The target is the Halobacterial output domain-containing protein.

Target sequence: MTDEEEGQPTPQDHAEVFGPIDARALREIRDLVVELEPLVGTASLDDPVNPQTLSIDLSDGVGDASTARVDVRWSLTSNYAIHYTDERNRNFRFDRHPKPDAPARHFHPPPDAPSRPVEPSCITVSEVSLVTRAVLHRWRYAYTHGTFEGINDAENPP

Starting nanobody binder, numbered sequentially along the chain: QVQLQESGGGSVQAGGSLRLSCVASGSTSSILETDWYRQAPGKQRELVAGITSRGRLFYGDFVKGRFTISRDNAKNTVYLQMDSLKPEDTAVYYCAAWARVSRTQTVIYWGHGTQVTVSS

In silico complex, binder last:
Amino acid sequence: MTDEEEGQPTPQDHAEVFGPIDARALREIRDLVVELEPLVGTASLDDPVNPQTLSIDLSDGVGDASTARVDVRWSLTSNYAIHYTDERNRNFRFDRHPKPDAPARHFHPPPDAPSRPVEPSCITVSEVSLVTRAVLHRWRYAYTHGTFEGINDAENPP
Amino acid sequence: QVQLQESGGGSVQAGGSLRLSCVASGSTSSILETDWYRQAPGKQRELVAGITSRGRLFYGDFVKGRFTISRDNAKNTVYLQMDSLKPEDTAVYYCAAWARVSRTQTVIYWGHGTQVTVSS
Repeated sequence: MTDEEEGQPTPQDHAEVFGPIDARALREIRDLVVELEPLVGTASLDDPVNPQTLSIDLSDGVGDASTARVDVRWSLTSNYAIHYTDERNRNFRFDRHPKPDAPARHFHPPPDAPSRPVEPSCITVSEVSLVTRAVLHRWRYAYTHGTFEGINDAENPP
Repeated sequence: QVQLQESGGGSVQAGGSLRLSCVASGSTSSILETDWYRQAPGKQRELVAGITSRGRLFYGDFVKGRFTISRDNAKNTVYLQMDSLKPEDTAVYYCAAWARVSRTQTVIYWGHGTQVTVSS
């Protein structure tokens, strides 16, 4: 027996489920967050030709944070990762992609956004503009209340 | 402060139509977006439609062209026209508005809801 179980998937093989990046979705999200969220300072693609990530700088953060950033990936197979991080190193992430023993739509809770455990996501909409709107509404909820408590409240989803 | 009042709910046969109204009062110029949500017993509340102050429209995935959101600024009213109603559309429909209450704060206000019942 070799301990190299040939053909066994690795964690990186499961990460391939995300798919190639949808540059048009990233541009749509960029334009939409600038329109909808007054606290957006800048929203920029990491590469103008072949972007892999949209970065959104926020001029304030949740609670005692005074700045924050939201990083967005969105794939051609309609998977997404939308990741809040502030200068206090608190973060959360709304994801849609296959994940073993978890729903495809899942939430990595603050403050550390651990890979596990995850929660089912309160965001049940699918389309790019609807997901973007939903995440901004969850951001506004947390920002307005000064806390991450309730940000993934399934009883009152965006 | 914003107050929202829904109306236009009721009972209708499958295939029928209803028009819901959401009248806003108070600091209505501060509203950035007005939405319709619905909640059936034992289910999560879900977005039906939304309209921003700049006129951008959002529709939930299940709507599939059956519902139309519109606004009459003179009446401070947002409408939801619901056509081709199905029994699965039975729910309490809530109006909600995101309003700017300060330079840095935006707050959501909810109406009390109006019942829509669609019988087969």

All structures and effects described here come from computation, and none has been measured in an experiment.

The first variant carries R54S in CDR2 and is far less likely to bind, by the model, than the starting design, which remains the parent sequence. Arg54 only grazes the target's Glu35, whereas the serine hydrogen-bonds to it. Removing a positive charge near a carboxylate may cost something, but the contacts alone do not explain the result.

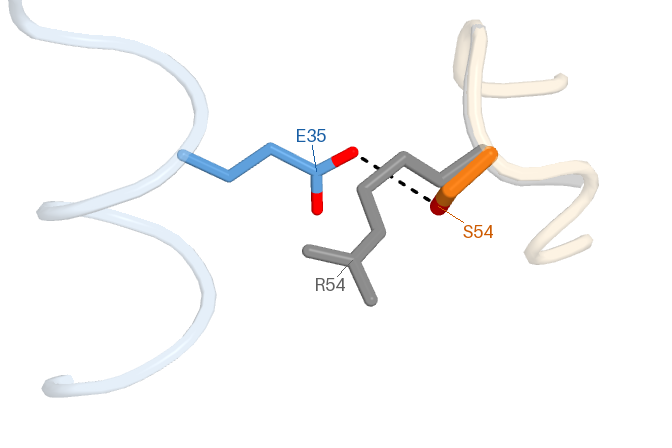
R54S beside target Glu35, with the old side chain in gray, the new one in orange and the target in blue. The close-ups each come from a single predicted structure, whose polar contacts are dashed; some don't hold up in repeat predictions, and the text doesn't count them.

Pairing E33Q in CDR1 with Y59V in CDR2 gives a large predicted loss. In the parent sequence, Glu33 lies against the target's Arg133 and forms a salt bridge with it, while Tyr59 just brushes target Leu130. The variant cannot be placed reliably on the target, so its contacts are unknown. Glutamine lacks the charge that the bridge needs, which is a plausible cause, although Y59V may contribute.

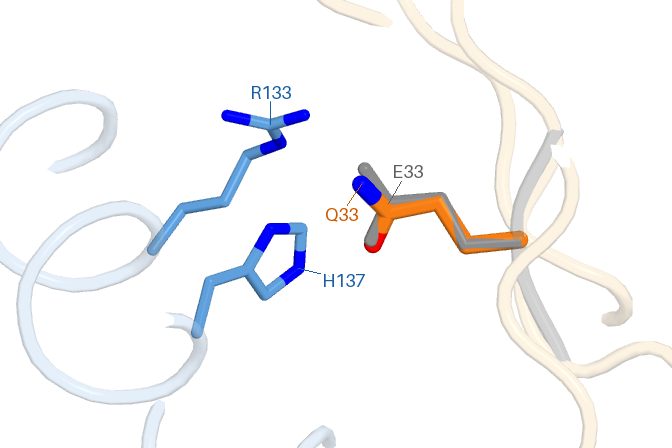
E33Q, shown with target Arg133 and His137.

F58E, alone in CDR2, makes the nanobody much less likely to bind, by the model. Phe58 rests on a patch formed by the target's Leu32, Ser129, Leu130 and Arg133, and with glutamate there no dependable complex emerges. A carboxylate is probably costly to strip of water beside the leucines, even with an arginine nearby.

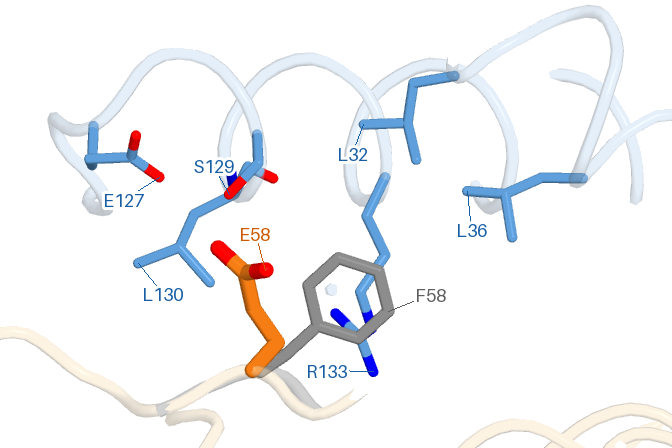
F58E among target Leu32, Leu36, Glu127, Ser129, Leu130 and Arg133.

The next variant combines F58T with W98Y and T106N in CDR3, and the predicted loss is large. In the parent sequence, Trp98 hydrogen-bonds to target His137 and leans on both it and Arg140. Thr106 also meets that arginine and makes a backbone hydrogen bond to target Thr144. With these sites and Phe58 changed together, and no trustworthy structure, the loss cannot be assigned to any one replacement.

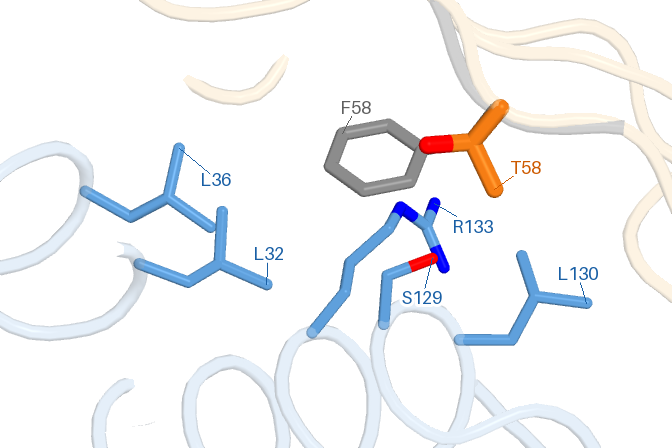
F58T with target Leu32, Leu36, Ser129, Leu130 and Arg133.

A99K, R100K and V107E, all in CDR3, also bring a large predicted loss. Arg100 lies against the target's Pro38, Val107 skims target Thr144, and Ala99 has no lasting contact. The variant's placement is uncertain, and these modest contacts explain little. The added charges might disturb the shape of the loop itself.

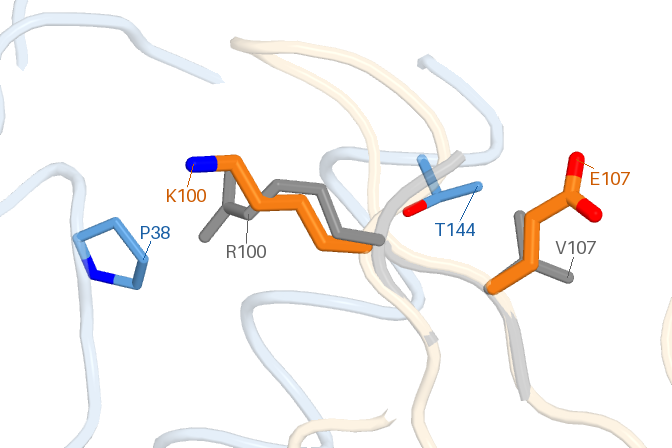
R100K and V107E, shown with target Pro38 and Thr144.

With D35Y in CDR1, F58E and R100L, the model finds binding far less likely. The binder's Asp35 forms a salt bridge with target Arg133, which tyrosine can only rest against. Glu58 makes its own bridge to that arginine and hydrogen-bonds to target Ser129, but sits near the like charge of target Glu28. Leu100 keeps the contact with target Pro38.

The whole binder also shifts. Its framework residues Tyr37 and Leu47 lose their hold on Arg133, and Trp98 loses its hydrogen bond to target His137. New contacts, such as Leu47 against target Leu130, apparently do not compensate.

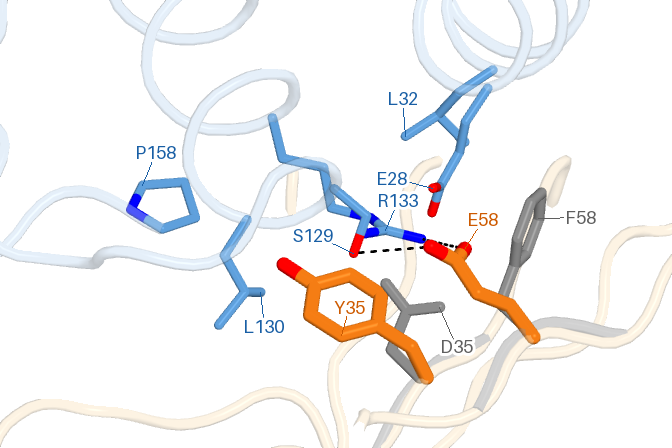
F58E and D35Y with target Glu28, Leu32, Ser129, Leu130, Arg133 and Pro158.

R54Y together with T106S produces a large predicted loss. Arg54 has only a faint contact with target Glu35, while Thr106 engages the target's Arg140 and Thr144, and the variant yields no reliable arrangement to compare. Either the aromatic ring at 54 or the missing methyl group at 106 could be responsible.

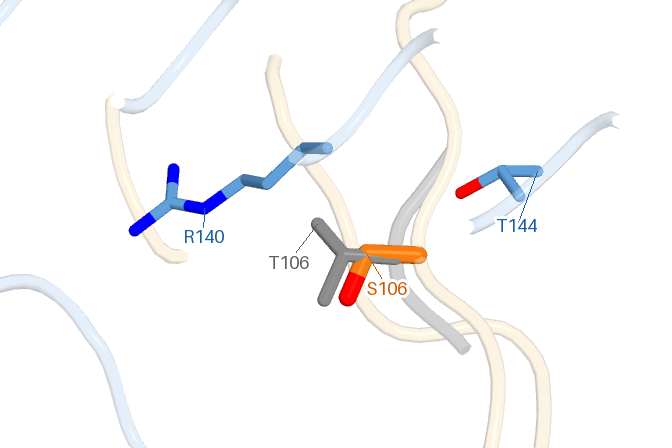
T106S beside target Arg140 and Thr144.

A variant with E33W, D35Q and F58W is far less likely to bind, by the model. All three original residues contact the target's Arg133, and the model cannot settle on a complex once they are replaced. Taking both acids away from that arginine while crowding it with large rings is a reasonable explanation, though the effects cannot be separated.

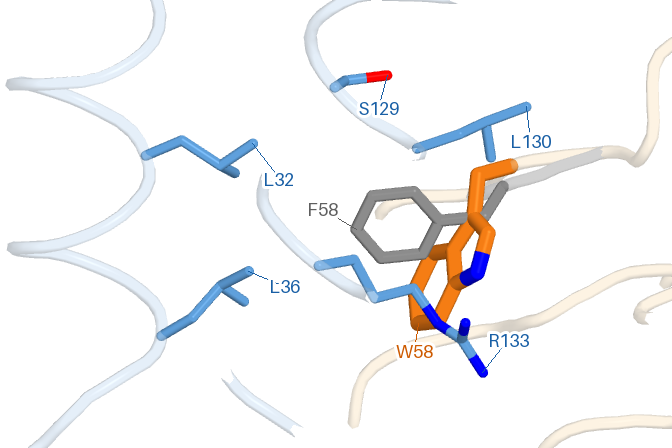
F58W among target Leu32, Leu36, Ser129, Leu130 and Arg133.

R54S returns alongside F58S, and the result is a predicted gain that makes this variant the parent sequence. Ser54 holds the target's Glu35 through both backbone and side-chain hydrogen bonds. Ser58 trades the broad contact of phenylalanine for a hydrogen bond to target Ser129, while still touching Leu130. The binder's Leu32 and Glu33 now reach target Leu36, and its Tyr37 moves its hydrogen bond from target Arg133 to the backbone of Pro158. Some packing by the binder's Leu47 and Arg56 is lost.

Since R54S alone is a large predicted loss, F58S makes the difference when Ser54 is present. Perhaps the smaller side chain lets the binder settle differently against the target's helices. Whether F58S would help alone is untested.

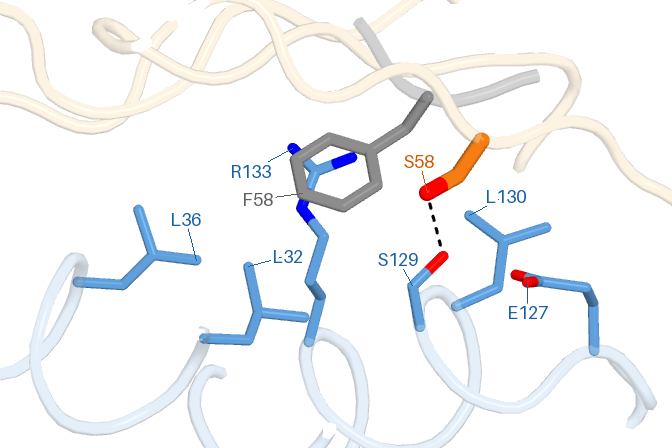
F58S with target Leu32, Leu36, Glu127, Ser129, Leu130 and Arg133.

On this new parent sequence, L32P, G50S and W98L give a large predicted loss. The binder's Leu32 had been resting on target Leu36, Gly50 lay at the edge of target Arg133, and Trp98 engaged target His137 and Arg140. No credible complex is obtained. Proline may distort CDR1, or serine may not fit where glycine sits in CDR2, but this variant isolates none of the three.

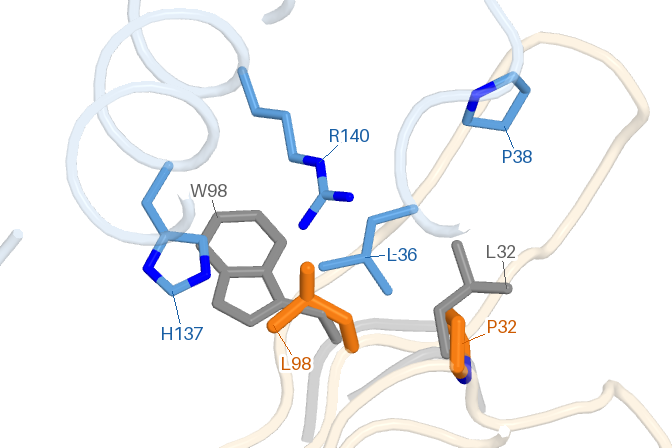
L32P and W98L, shown with target Leu36, Pro38, His137 and Arg140.

Trimming CDR3 with S102G, Q105A and T106S leaves the nanobody much less likely to bind, by the model. Ser102 has no persistent partner, Gln105 skims the target's Tyr143 and Thr144, and Thr106 sits against target Arg140. The new contacts cannot be read with confidence. Smaller side chains and an added glycine may leave the loop too flexible.

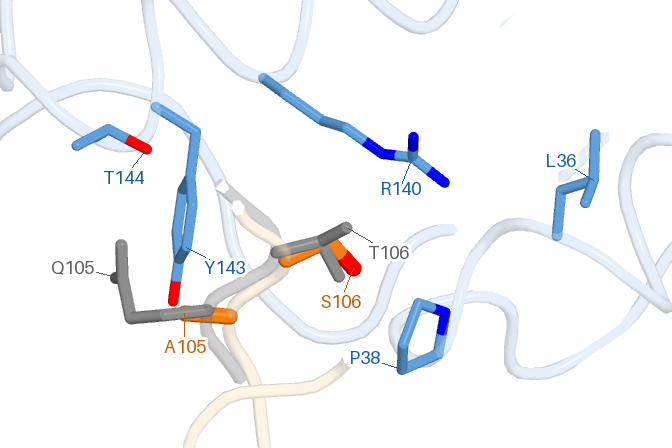
T106S and Q105A with target Leu36, Pro38, Arg140, Tyr143 and Thr144.

E33L in CDR1, with R103P and V107E in CDR3, yields a predicted gain, and all three replacements enter the parent sequence. Glu33 had formed salt bridges with target Arg133 and Arg140 and a hydrogen bond to His137. Leucine gives these up and nestles against target Leu36 and Arg133. Pro103, like the arginine before it, only grazes target Pro38, and position 107 has no steady contact in either form. Elsewhere, the binder's Leu47 regains Arg133, its Arg56 bridges to target Asp31 and its Thr106 reaches Pro38, while Trp98 leaves His137.

An arginine has a hydrocarbon stem as well as a charged tip, so Leu33 may suit the stem while the binder's Asp35 handles the charge. That would fit the earlier E33Q and E33W variants if glutamine is too polar and tryptophan too large. The CDR3 replacements may also matter, for instance if proline stiffens the loop.

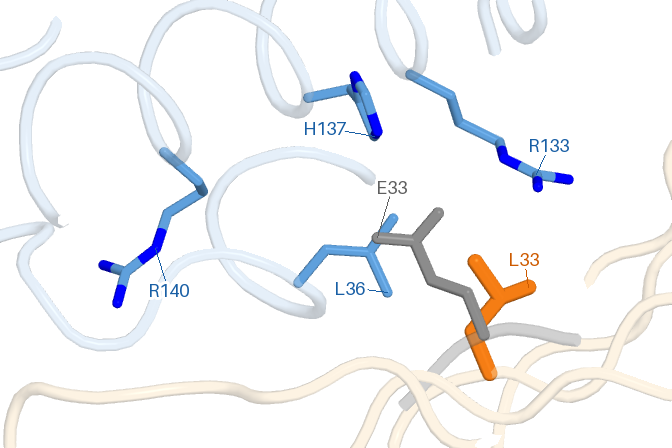
E33L among target Leu36, Arg133, His137 and Arg140.

Q105A alone is less likely to bind, by the model, and is not kept. Gln105 lightly touches the target's Arg140, Tyr143 and Thr144, whereas alanine only brushes target Pro38. Such faint contacts do not clearly explain the loss, although the longer polar side chain may help position the loop.

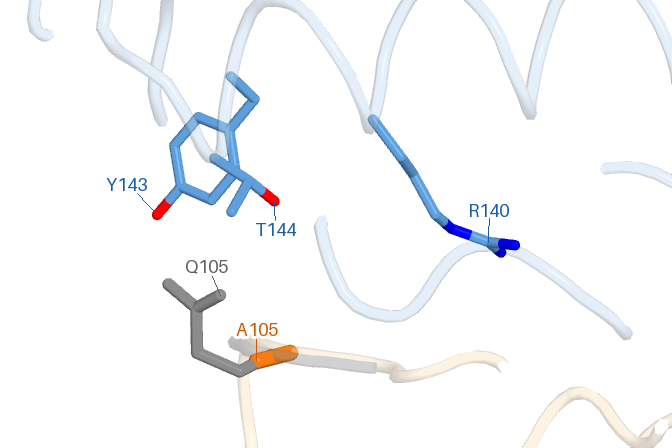
Q105A beside target Arg140, Tyr143 and Thr144.

W98L, now on its own, gives a predicted gain and joins the parent sequence. Trp98 had been lying against target Leu136 and Arg140. Leucine scarcely reaches target Leu36, and the binder's Thr106 loses a hydrogen bond to Arg140, so the contacts do not account for the improvement. Possibly the bulky ring, no longer bonded to target His137, had become an awkward fit. Its earlier appearance in a losing combination was a poor guide to this replacement's effect here.

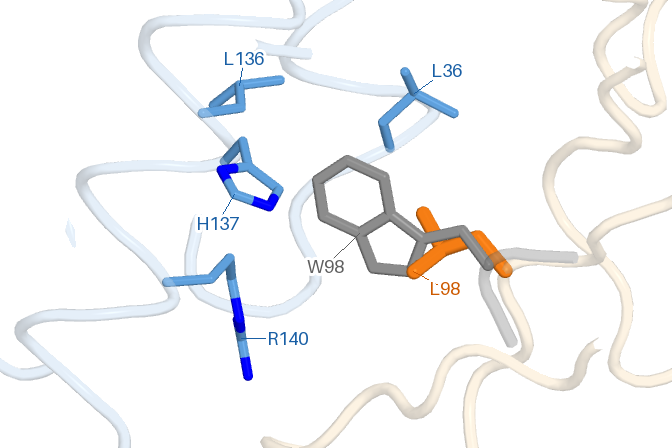
W98L with target Leu36, Leu136, His137 and Arg140.

S58F, Q105T and T106V together cause a large predicted loss. In the parent sequence, Ser58 hydrogen-bonds to target Ser129, Gln105 skirts the helix around target Tyr143, and Thr106 rests on target Pro38. The variant has no well-defined placement. Restoring phenylalanine removes the serine hydroxyl and may undo the earlier adjustment in fit, but the CDR3 replacements could share the blame.

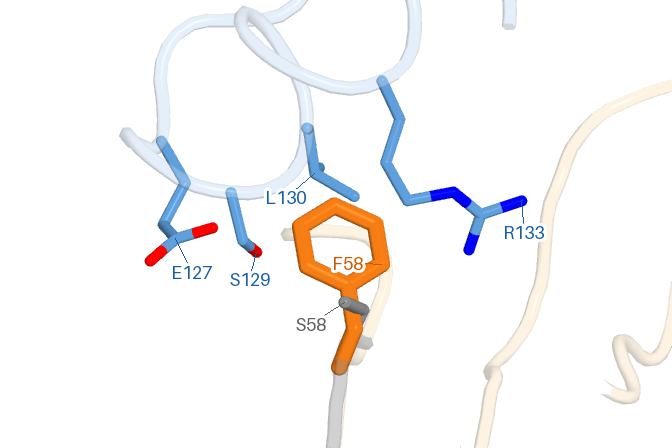
S58F, shown with target Glu127, Ser129, Leu130 and Arg133.

S53G in CDR2 with L98R in CDR3 makes binding far less likely, by the model. Ser53 hydrogen-bonds to the target's Glu35 through backbone and side chain, and Leu98 lies just within reach of target Leu36. No reliable structure shows what follows. Glycine removes a hydroxyl and may loosen CDR2, while arginine may be repelled by the target's nearby arginines.

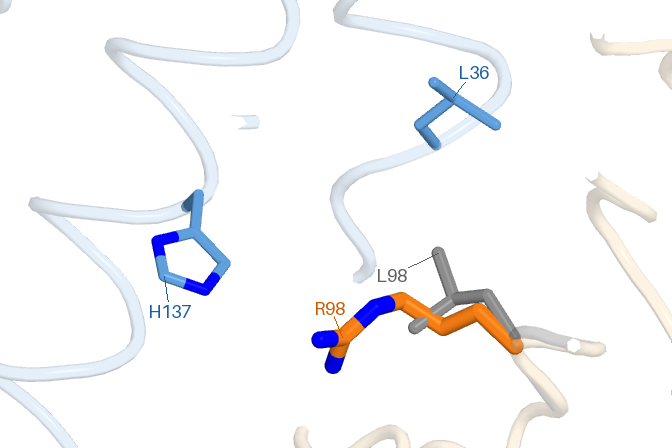
L98R beside target Leu36 and His137.

The best design overall carries E33L, R54S, F58S, W98L, R103P and V107E, and by the model it is far more likely to bind than the starting nanobody.

Final sequence: QVQLQESGGGSVQAGGSLRLSCVASGSTSSILLTDWYRQAPGKQRELVAGITSSGRLSYGDFVKGRFTISRDNAKNTVYLQMDSLKPEDTAVYYCAALARVSPTQTEIYWGHGTQVTVSS

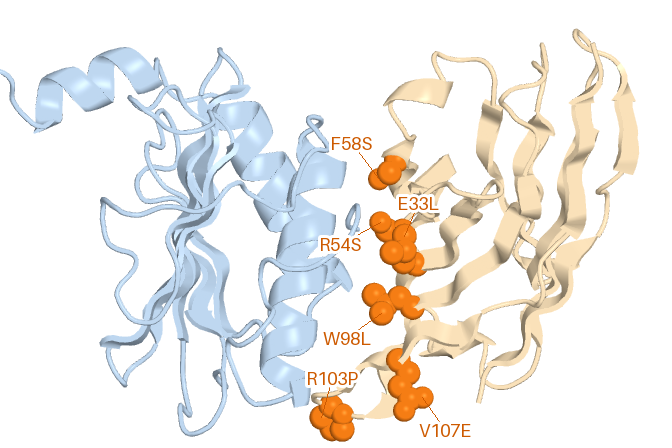
The whole final complex, with the target in pale blue, the binder in pale orange and side chains that differ from the start as orange spheres.

The predictions favor a binder that meets the target's Glu35 with small hydrogen-bonding residues, here Thr52, Ser53 and Ser54, backed by Arg56 pairing with target Asp31 and Glu35. Ser54 is favored only in company with Ser58, which bonds to target Ser129. Around target Arg133, they favor an acid at binder position 35 and leucines at 33 and 47, with the binder's Leu32 and Leu33 covering target Leu36. In CDR3, Arg100 and Thr106 rest on target Pro38, and Thr104 meets target Leu39 and Arg140. In this setting, leucine is preferred to tryptophan at 98, and glutamine to alanine at 105. Framework residues Tyr37, Gln44 and Arg45 hold the target's tail at Asn156 and Pro158.

The predictions argue directly against glutamate at binder position 58. Less certainly, because the evidence comes from combined replacements, they discourage removing the acid at 35, replacing Thr106, restoring an aromatic ring at 58, or introducing proline at 32, glycine at 53 or arginine at 98.